A nanobody interface with a Veillonella LpdD-like protein

The target is an LpdD-like chaperone-like domain-containing protein from Veillonella, of which the sequence used here may be a single domain. Its binding site is largely helical, with hydrophobic side chains lying among acidic and basic ones.

The target sequence is: MNSYDEMKVKRYTYGVTPYCIQAIVTFVGQDISVTIGGGNRYHIGAVAIATPSESIINPGKTTITTSVMAVLGHKDDVLAKDAAIKLSRHFNTTVTVSVGVHVDDADILDIEKLLENSKLLVEQIIQN

The starting binder is a nanobody of 121 residues: QVQLVESGGGLVQAGGSLRLSCAASGRNFSVYSAGWFRQAPGKEREFVAVVGAFVGDTDYAHSVKGRFTISRDNAKNTVYLQMNSLKPEDTAVYYCAVSLEYGGRILERYWGQGTQVTVSS

Predicted complex (target, then binder):
């Protein structure tokens, strides 16, 4: 974050067509909004929000409270939830993630590659 | 193709502990959910434990909850099952399995050859 009071935006890319995954990360104060898209047909299939909180059961430990909404007929909820939890834990702040990843006529290897690239993209954001 | 090799089975007295390991090779283990199943003589294979690929959430069969702990190490492509407070009814061949899951469906699943666990009274 620079010395000006503005919303900073960062872009991340991992992989190559048709398995390229992109993220646009917007910093809203200390909080973070992330949009992830990938494959050869962009859309939004799920959104998640994650927030760190102190564990009621184990005081002194952080737990991540999560809510996920999926678009009917789309299955990006696992990716949205995973990214939100990981980023919220790492940055210790509220994170929202909107995800849409798709490749037309994908086989098992295509899906495996999209999932791999999605995980590596999130790690890239963490490593900044 | 994913190949799975289990290890760590053996004979143990009731109340004892064992740690099973399953090494995966072939494709990227980190995007597969990983789990353990078991099959006792004359019974169907039953679910024991699973750990997810993304969120990393775990789930257990009721009969082992509180006694068994599943974990994974993606850097080593390995899933573990720590089995404590073993009972004779835990005697079975234990199978490692990994699943590629997307869209709420299992798209691909691979099985190991199994490792024998025998718990004597």
């Amino acid at each position: 974050m620079n010395s000006y009071d503005e919303m900073k935006v960062k872009r991340y890319t991992y992989g190559v067509t048709p398995y390229c995954i992109q993220a646009i990360v917007t910093f809203v104060g200390q909080d973070i909004s992330v949009t992830i898209g990938g494959g050869n047909r962009y859309h939004i299939g799920a959104v998640a929000i994650a927030t760190p909180s102190e564990s009621i059961i184990n005081p002194g430990k952080t737990t991540i409270t999560t809510s996920v909404m999926a678009v009917l007929g789309h299955k990006d909820d696992v990716l949205a939830k995973d990214a939100a939890i990981k980023l919220s834990r790492h940055f210790n702040t509220t994170v929202t993630v909107s995800v849409g990843v798709h490749v037309d006529d994908a086989d098992i290897l295509d899906i495996e590659k999209l999932l791999e690239n999605s995980k590596l993209l999130v790690e890239q954001i963490i490593q900044n | 193709q994913v190949q799975l090799v289990e290890s760590g089975g053996g004979l143990v007295q009731a109340g004892g502990s064992l740690r099973l390991s399953c090494a995966a090779s072939g494709r990227n283990f980190s995007v597969y959910s990983a789990g353990w199943f078991r099959q006792a003589p004359g019974k169907e294979r039953e679910f024991v434990a699973v750990v997810g690929a993304f969120v990393g959430d775990t789930d257990y069969a009721h009969s082992v909850k509180g006694r068994f702990t599943i974990s994974r190490d993606n850097a080593k492509n390995t899933v573990y099952l720590q089995m404590n407070s073993l009972k004779p009814e835990d005697t079975a061949v234990y199978y490692c399995a990994v699943s590629l899951e997307y869209g709420g469906r299992i798209l691909e699943r691979y099985w190991g050859q199994g490792t024998q666990v025998t718990v004597s009274s």

Residues are numbered sequentially along each chain, without an antibody numbering scheme. In the starting complex, the binder's CDR1 loop lies against target Glu112, Leu115 and Glu116, CDR2 covers the surface around Asp82 and Lys119, and CDR3 reaches Ile108 and Ile111. All structures and outcomes are computed rather than measured, each effect coming from a comparison of predicted interfaces. Each trial modifies the best design so far, called the reference, and is judged against it.

Given the edits valine 31 to isoleucine and phenylalanine 54 to leucine, the first variant is expected to fall far short of the reference in binding. Originally, Val31 in CDR1 rests on target Leu115 and Glu116, while Phe54 in CDR2 lies against Val78, Leu79, Asp82, Leu115 and Lys119. The variant cannot be placed reliably on the target, and this trial alone cannot divide the loss between the edits.

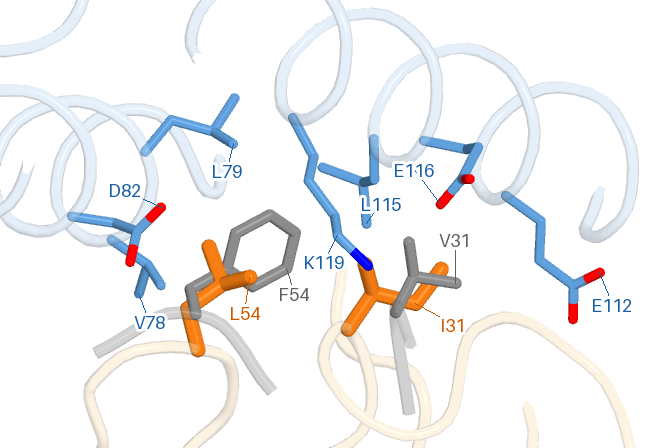
Phenylalanine 54 to leucine and valine 31 to isoleucine, with old side chains gray, new ones orange, and target residues including Asp82, Leu115 and Lys119 blue. Here and below, any dashes link polar atoms that lie close in one sampled model; a bond that most other predictions lack is treated as absent in the text.

With phenylalanine 54 to methionine and glycine 103 to leucine, the modelled complex seems much more loosely bound. A flexible chain replaces the ring, and bulk is added in CDR3 where Gly103 only grazes target Lys75. Either change might disturb the fit, but no dependable arrangement emerges to show how.

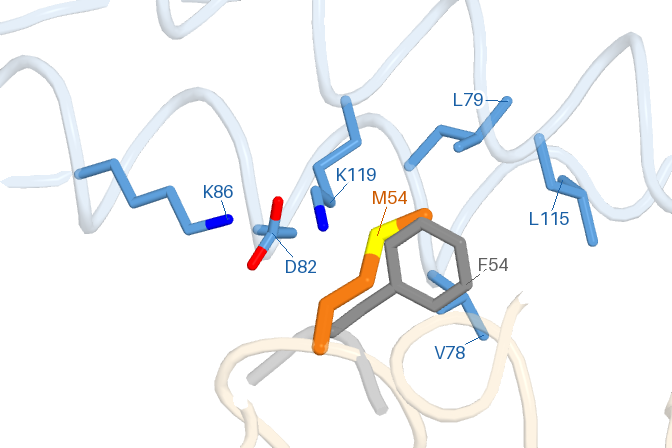
Phenylalanine 54 to methionine, with target Leu79, Asp82, Leu115 and Lys119.

As for tyrosine 32 to valine, the binder ends up binding worse in the prediction. Tyr32 in CDR1 both leans on target Glu112 and hydrogen bonds to it, whereas valine, shorter and without a hydroxyl, keeps no stable contact. Binder Asn28 picks up contact with Glu112, apparently without making up the loss.

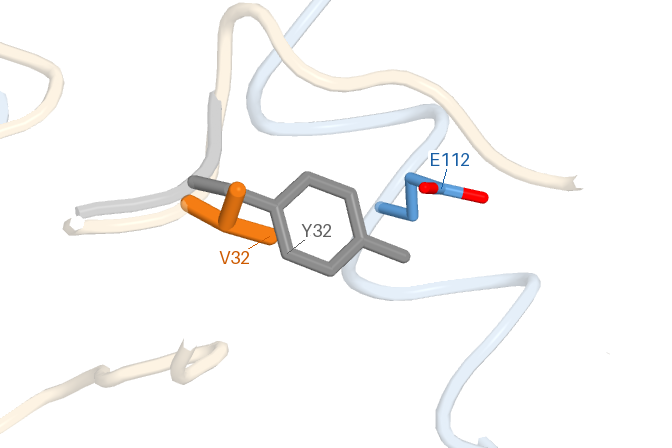
Tyrosine 32 to valine, with target Glu112.

Changing arginine 27 to histidine leaves predicted affinity about as it is, and the edit is not kept. Arg27 in CDR1 forms a salt bridge with target Glu112, while histidine makes no lasting contact. The salt bridge therefore seems to contribute little, as is common for charge pairs that compete with water.

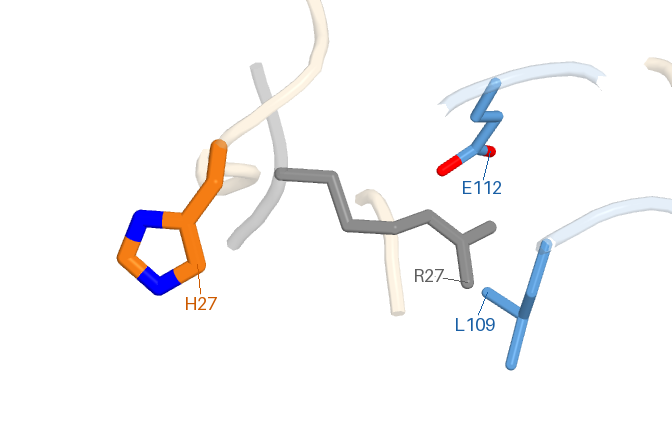
Arginine 27 to histidine, with target Leu109 and Glu112.

For phenylalanine 54 to leucine on its own, the computed verdict is an impaired binder. Leucine still touches target Asp82 and Lys119 but loses Val78, Leu79 and Leu115, and the backbone hydrogen bonds from binder Ser30 and Ala53 to Lys119 disappear. The ring may thus help seat both loops. The loss is milder than in the first trial, suggesting that isoleucine 31 adds to the damage there.

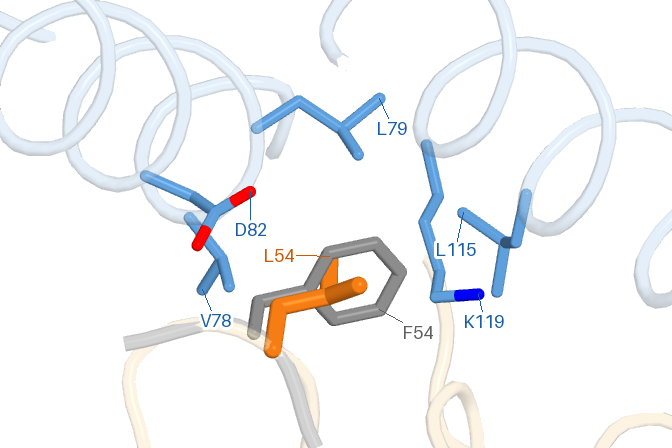
Phenylalanine 54 to leucine, with target Val78, Leu79, Asp82, Leu115 and Lys119.

Given phenylalanine 54 to tyrosine, the variant is expected to bind less well than the reference. Tyrosine also gives up target Val78, Leu79 and Leu115 while retaining Asp82 and Lys119, and binder Val55 leaves target Lys81. Since only a hydroxyl is added, this hydrophobic patch probably accommodates the extra length or polarity poorly.

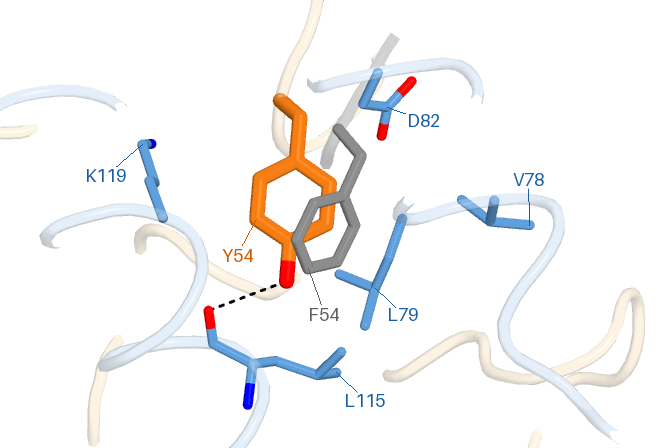
Phenylalanine 54 to tyrosine, with target Val78, Leu79, Asp82, Leu115 and Lys119.

With phenylalanine 54 to glutamate, the predicted complex seems far more loosely bound. The binder no longer has a well-defined position. A plausible cause is that the edit both removes the ring from the target's hydrophobic patch and brings a negative charge close to its Asp82.

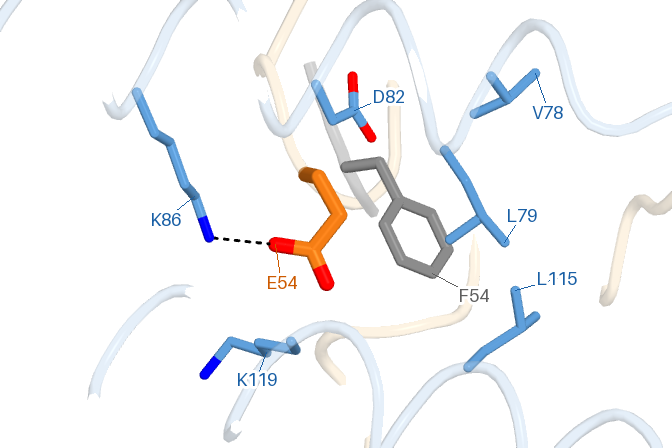
Phenylalanine 54 to glutamate, with target Leu79, Asp82, Lys86 and Lys119.

As for arginine 27 to lysine together with glycine 103 to valine, the binder is predicted to end up binding worse. Lysine keeps the charge but loses the salt bridge, only brushing target Leu109 and Glu112, while the new valine presses against target Lys75. Because histidine loses the same bridge harmlessly, suspicion falls on replacing the flexible glycine, although that edit is not isolated.

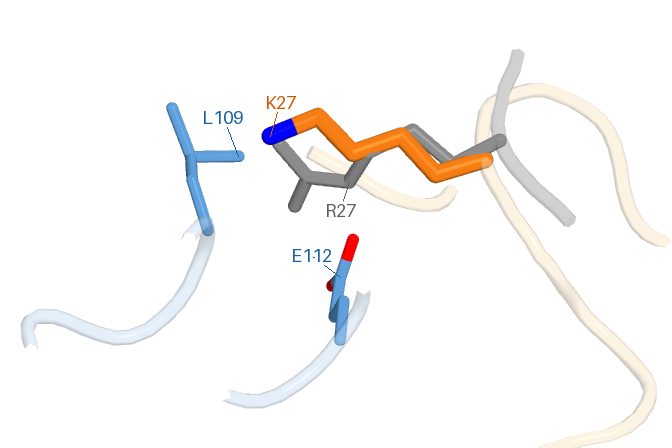
Arginine 27 to lysine, with target Leu109 and Glu112.

Changing serine 30 to glycine and tyrosine 102 to methionine greatly weakens predicted affinity. In the reference, the Ser30 backbone hydrogen bonds to target Lys119, and Tyr102 in CDR3 bonds to Asp76 while covering Ile111 and Leu115. The variant's placement is uncertain. Glycine may loosen CDR1 and methionine lacks the ring and hydroxyl, but their effects cannot be separated.

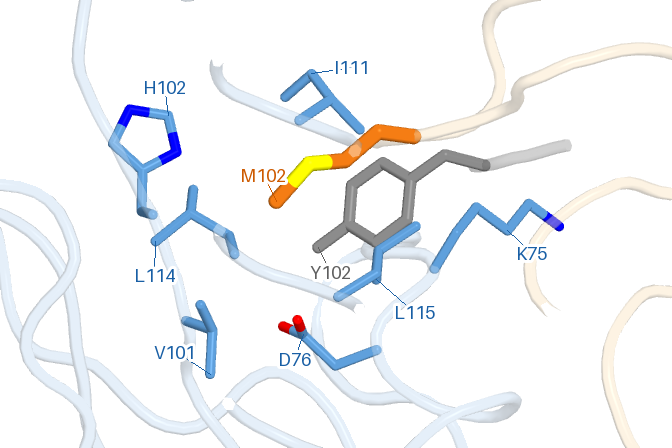
Tyrosine 102 to methionine, with target Asp76, Ile111 and Leu115.

For valine 31 to lysine with valine 55 to histidine, the computed verdict is a severely impaired binder. Val31 sits on target Leu115 and Glu116, and Val55 in CDR2 on Lys81 and Ile85. Larger, more polar side chains may fit badly at either spot, though there is no trustworthy complex to inspect.

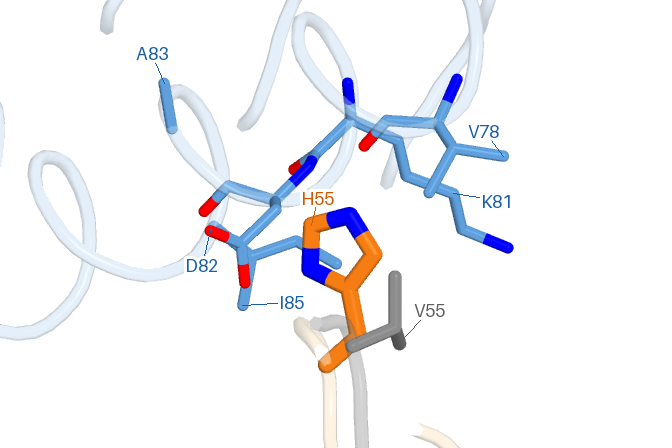
Valine 55 to histidine, laid onto the reference pose, with target Lys81, Asp82 and Ile85.

Given leucine 107 to valine, the variant is expected to surpass the reference in binding, and it becomes the new reference. Leu107 in CDR3 touches target Ile108 and Ile111, whereas valine here retains only Ile111. Meanwhile binder Leu100 gains contact with Ile111, and Val31 with Glu112. Binder Tyr102 leaves Leu115 and gains a hydrogen bond to the backbone of target Val103. The shorter side chain may let its neighbours settle more favorably.

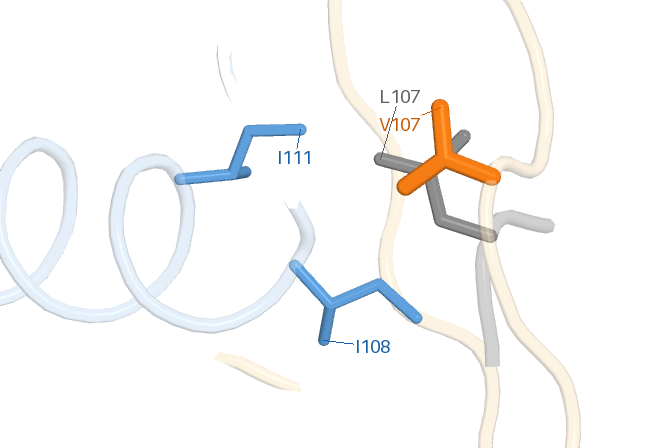
Leucine 107 to valine, with target Ile108 and Ile111.

With valine 31 to isoleucine alone, the modelled complex seems more loosely bound. Both residues contact target Glu112, Leu115 and Glu116, so the local contacts do not explain the result. Binder Leu100 does lose target Ile108, hinting that the added bulk shifts the binder.

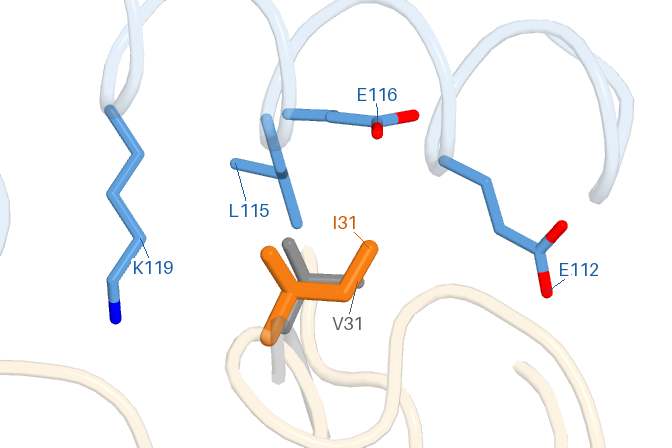
Valine 31 to isoleucine, with target Glu112, Leu115 and Glu116.

As for valine 55 to lysine with leucine 100 to isoleucine, predicted binding ends up far worse. In the current reference, Val55 meets target Lys81 and Asp82, and Leu100 in CDR3 meets Ile108, Ile111 and Glu112. No convincing docked arrangement remains. A positive charge near Lys81, altered branching against the target's isoleucines, or both could be responsible.

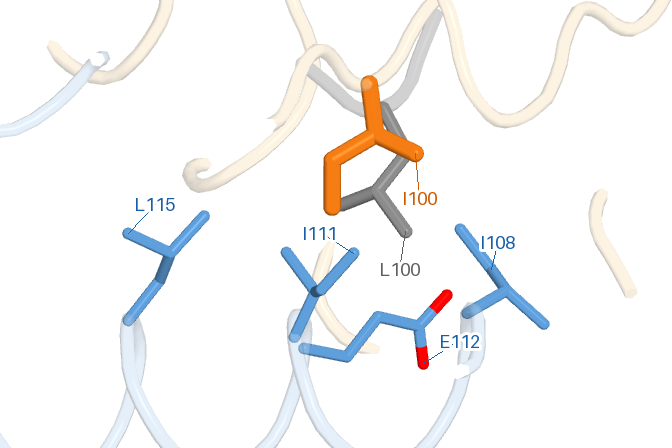
Leucine 100 to isoleucine, with target Ile108, Ile111 and Glu112.

Changing glycine 52 to asparagine and valine 55 to threonine improves predicted affinity, and both CDR2 edits are carried forward. Asparagine lightly touches target Asp82 where glycine has no regular partner. Threonine, similar to valine in shape but more polar, rests on Asp82 and Ile85 in place of Lys81 and Asp82. Binder Phe54 leaves Val78 and Leu115 for Ala83 and Lys86, adding a backbone hydrogen bond to Lys86, and binder Asp57 loses its salt bridge with Lys81. The gain probably reflects this reseating of the loop, and neither edit can claim it alone.

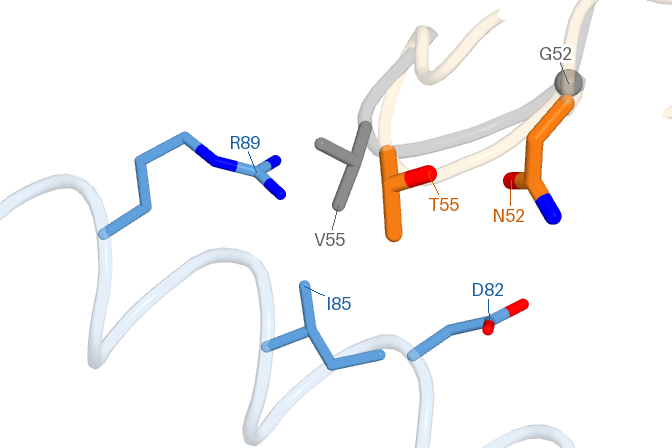
Valine 55 to threonine and glycine 52 to asparagine, with the old binder laid onto the new pose beside target Asp82, Ile85 and Arg89.

For tyrosine 32 to arginine with valine 107 to isoleucine, the computed verdict is a greatly impaired binder. Tyr32 still hydrogen bonds to target Glu112 in the reference, and Val107 now lies against Ile108. Arginine could in principle pair with the glutamate, yet the variant has no reliable binding mode. Losing the ring or restoring bulk at position 107 may each contribute.

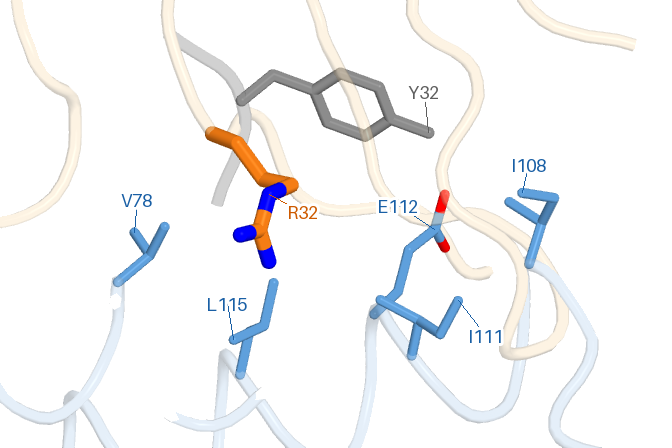
Tyrosine 32 to arginine, laid onto the reference pose, with target Ile111, Glu112 and Leu115.

Given arginine 27 to leucine and asparagine 28 to threonine, the variant is expected to outdo the reference in binding, and both CDR1 edits are retained. Leucine gives up the salt bridge and only skims target Glu112. Where Asn28 simply rests against Glu112, Thr28 hydrogen bonds to it through both backbone and side chain, and also reaches Glu116. Binder Leu100 trades Glu112 for Ile108. The new hydrogen bonds plausibly outweigh the bridge, although the edits are tested only together.

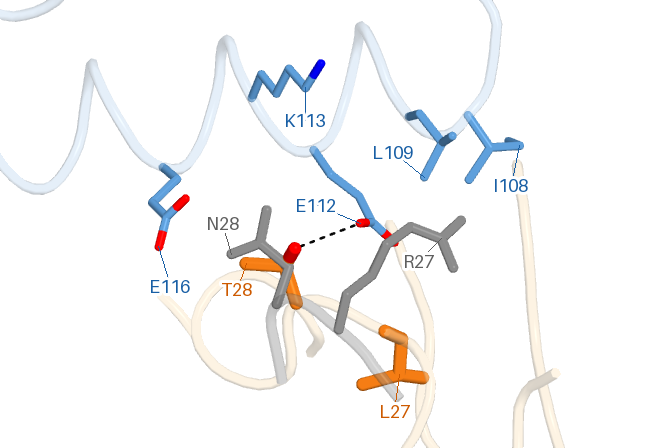
Asparagine 28 to threonine and arginine 27 to leucine, with target Leu109, Glu112 and Glu116.

With phenylalanine 54 to serine, the predicted complex seems more loosely bound. By now Phe54 contacts target Leu79, Asp82, Ala83, Lys86, Ser118, Lys119 and Val122. Serine reaches only Asp82, and its new hydrogen bond there apparently cannot replace the broad surface covered by the ring.

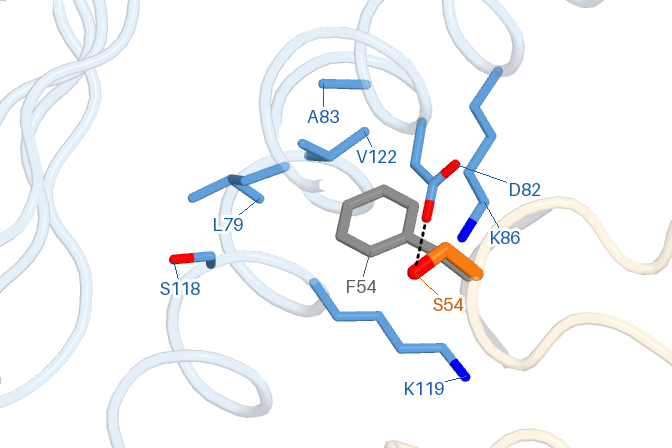
Phenylalanine 54 to serine, with target Leu79, Asp82, Lys86, Lys119 and Val122.

As for phenylalanine 54 to arginine with leucine 100 to phenylalanine, the binder ends up binding far worse in the prediction. The edits put a charge in the ring's place near target Lys86 and Lys119, and a bulkier group beside Ile108 and Ile111. Repulsion and crowding are both possible, but the complex is too uncertain to tell.

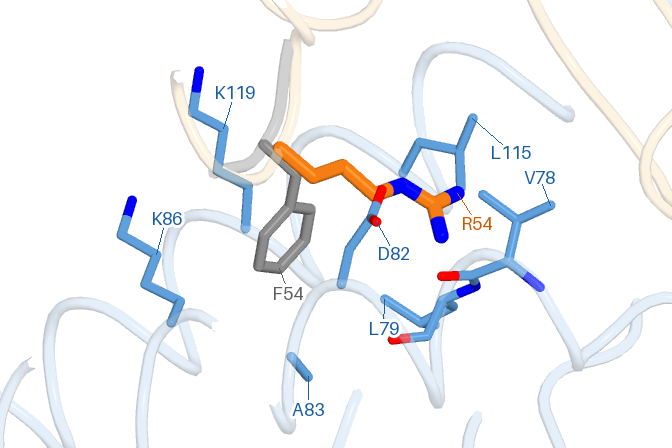
Phenylalanine 54 to arginine, laid onto the reference pose, with target Asp82, Lys86 and Lys119.

The best design overall combines arginine 27 to leucine, asparagine 28 to threonine, glycine 52 to asparagine, valine 55 to threonine and leucine 107 to valine. It is predicted to bind far better than the starting nanobody, and its interface is modelled with confidence.

Its sequence is: QVQLVESGGGLVQAGGSLRLSCAASGLTFSVYSAGWFRQAPGKEREFVAVVNAFTGDTDYAHSVKGRFTISRDNAKNTVYLQMNSLKPEDTAVYYCAVSLEYGGRIVERYWGQGTQVTVSS

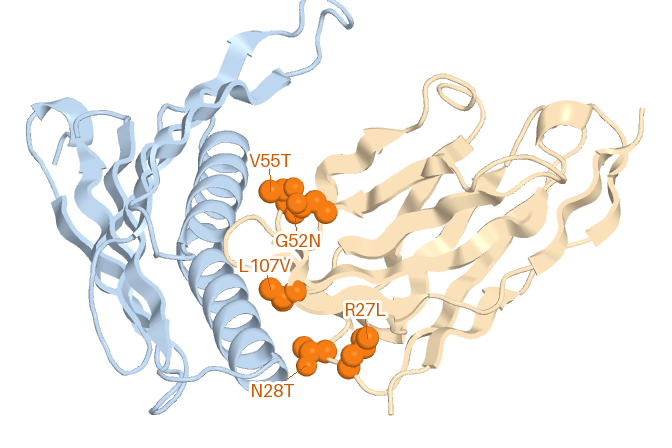
The whole final complex, with the target pale blue, the binder pale orange, and side chains that differ from the start as orange spheres.

The predictions favor, most clearly, a phenylalanine at binder position 54, lying between the target's helical stretches around Asp82 and Lys119. Leucine, tyrosine and serine each do worse there, and glutamate far worse. Beside it, a compact threonine at 55 is favored in combination with asparagine at 52. In CDR1, the preferred arrangement holds target Glu112 with neutral hydrogen bond donors, Tyr32 and Thr28 (the latter paired with Leu27), while the salt bridge from position 27 appears dispensable. Valine suits position 31 against target Leu115, where even isoleucine is unfavorable, and the backbones of Ser30 and Ala53 engage target Lys119.

In CDR3, the favored design covers target Ile108 and Ile111 with Leu100, Tyr102 and a small valine at 107, and keeps Gly103 and Gly104, whose backbones bond to target Lys75 and Asp77. Larger or charged residues at 31 and 55, replacements at 100 and 102, and side chains at 103 all warrant caution, although most of that evidence comes from paired edits. Overall, predicted binding benefits from preserving the aromatic contacts and adjusting the size and hydrogen bonding of the residues around them.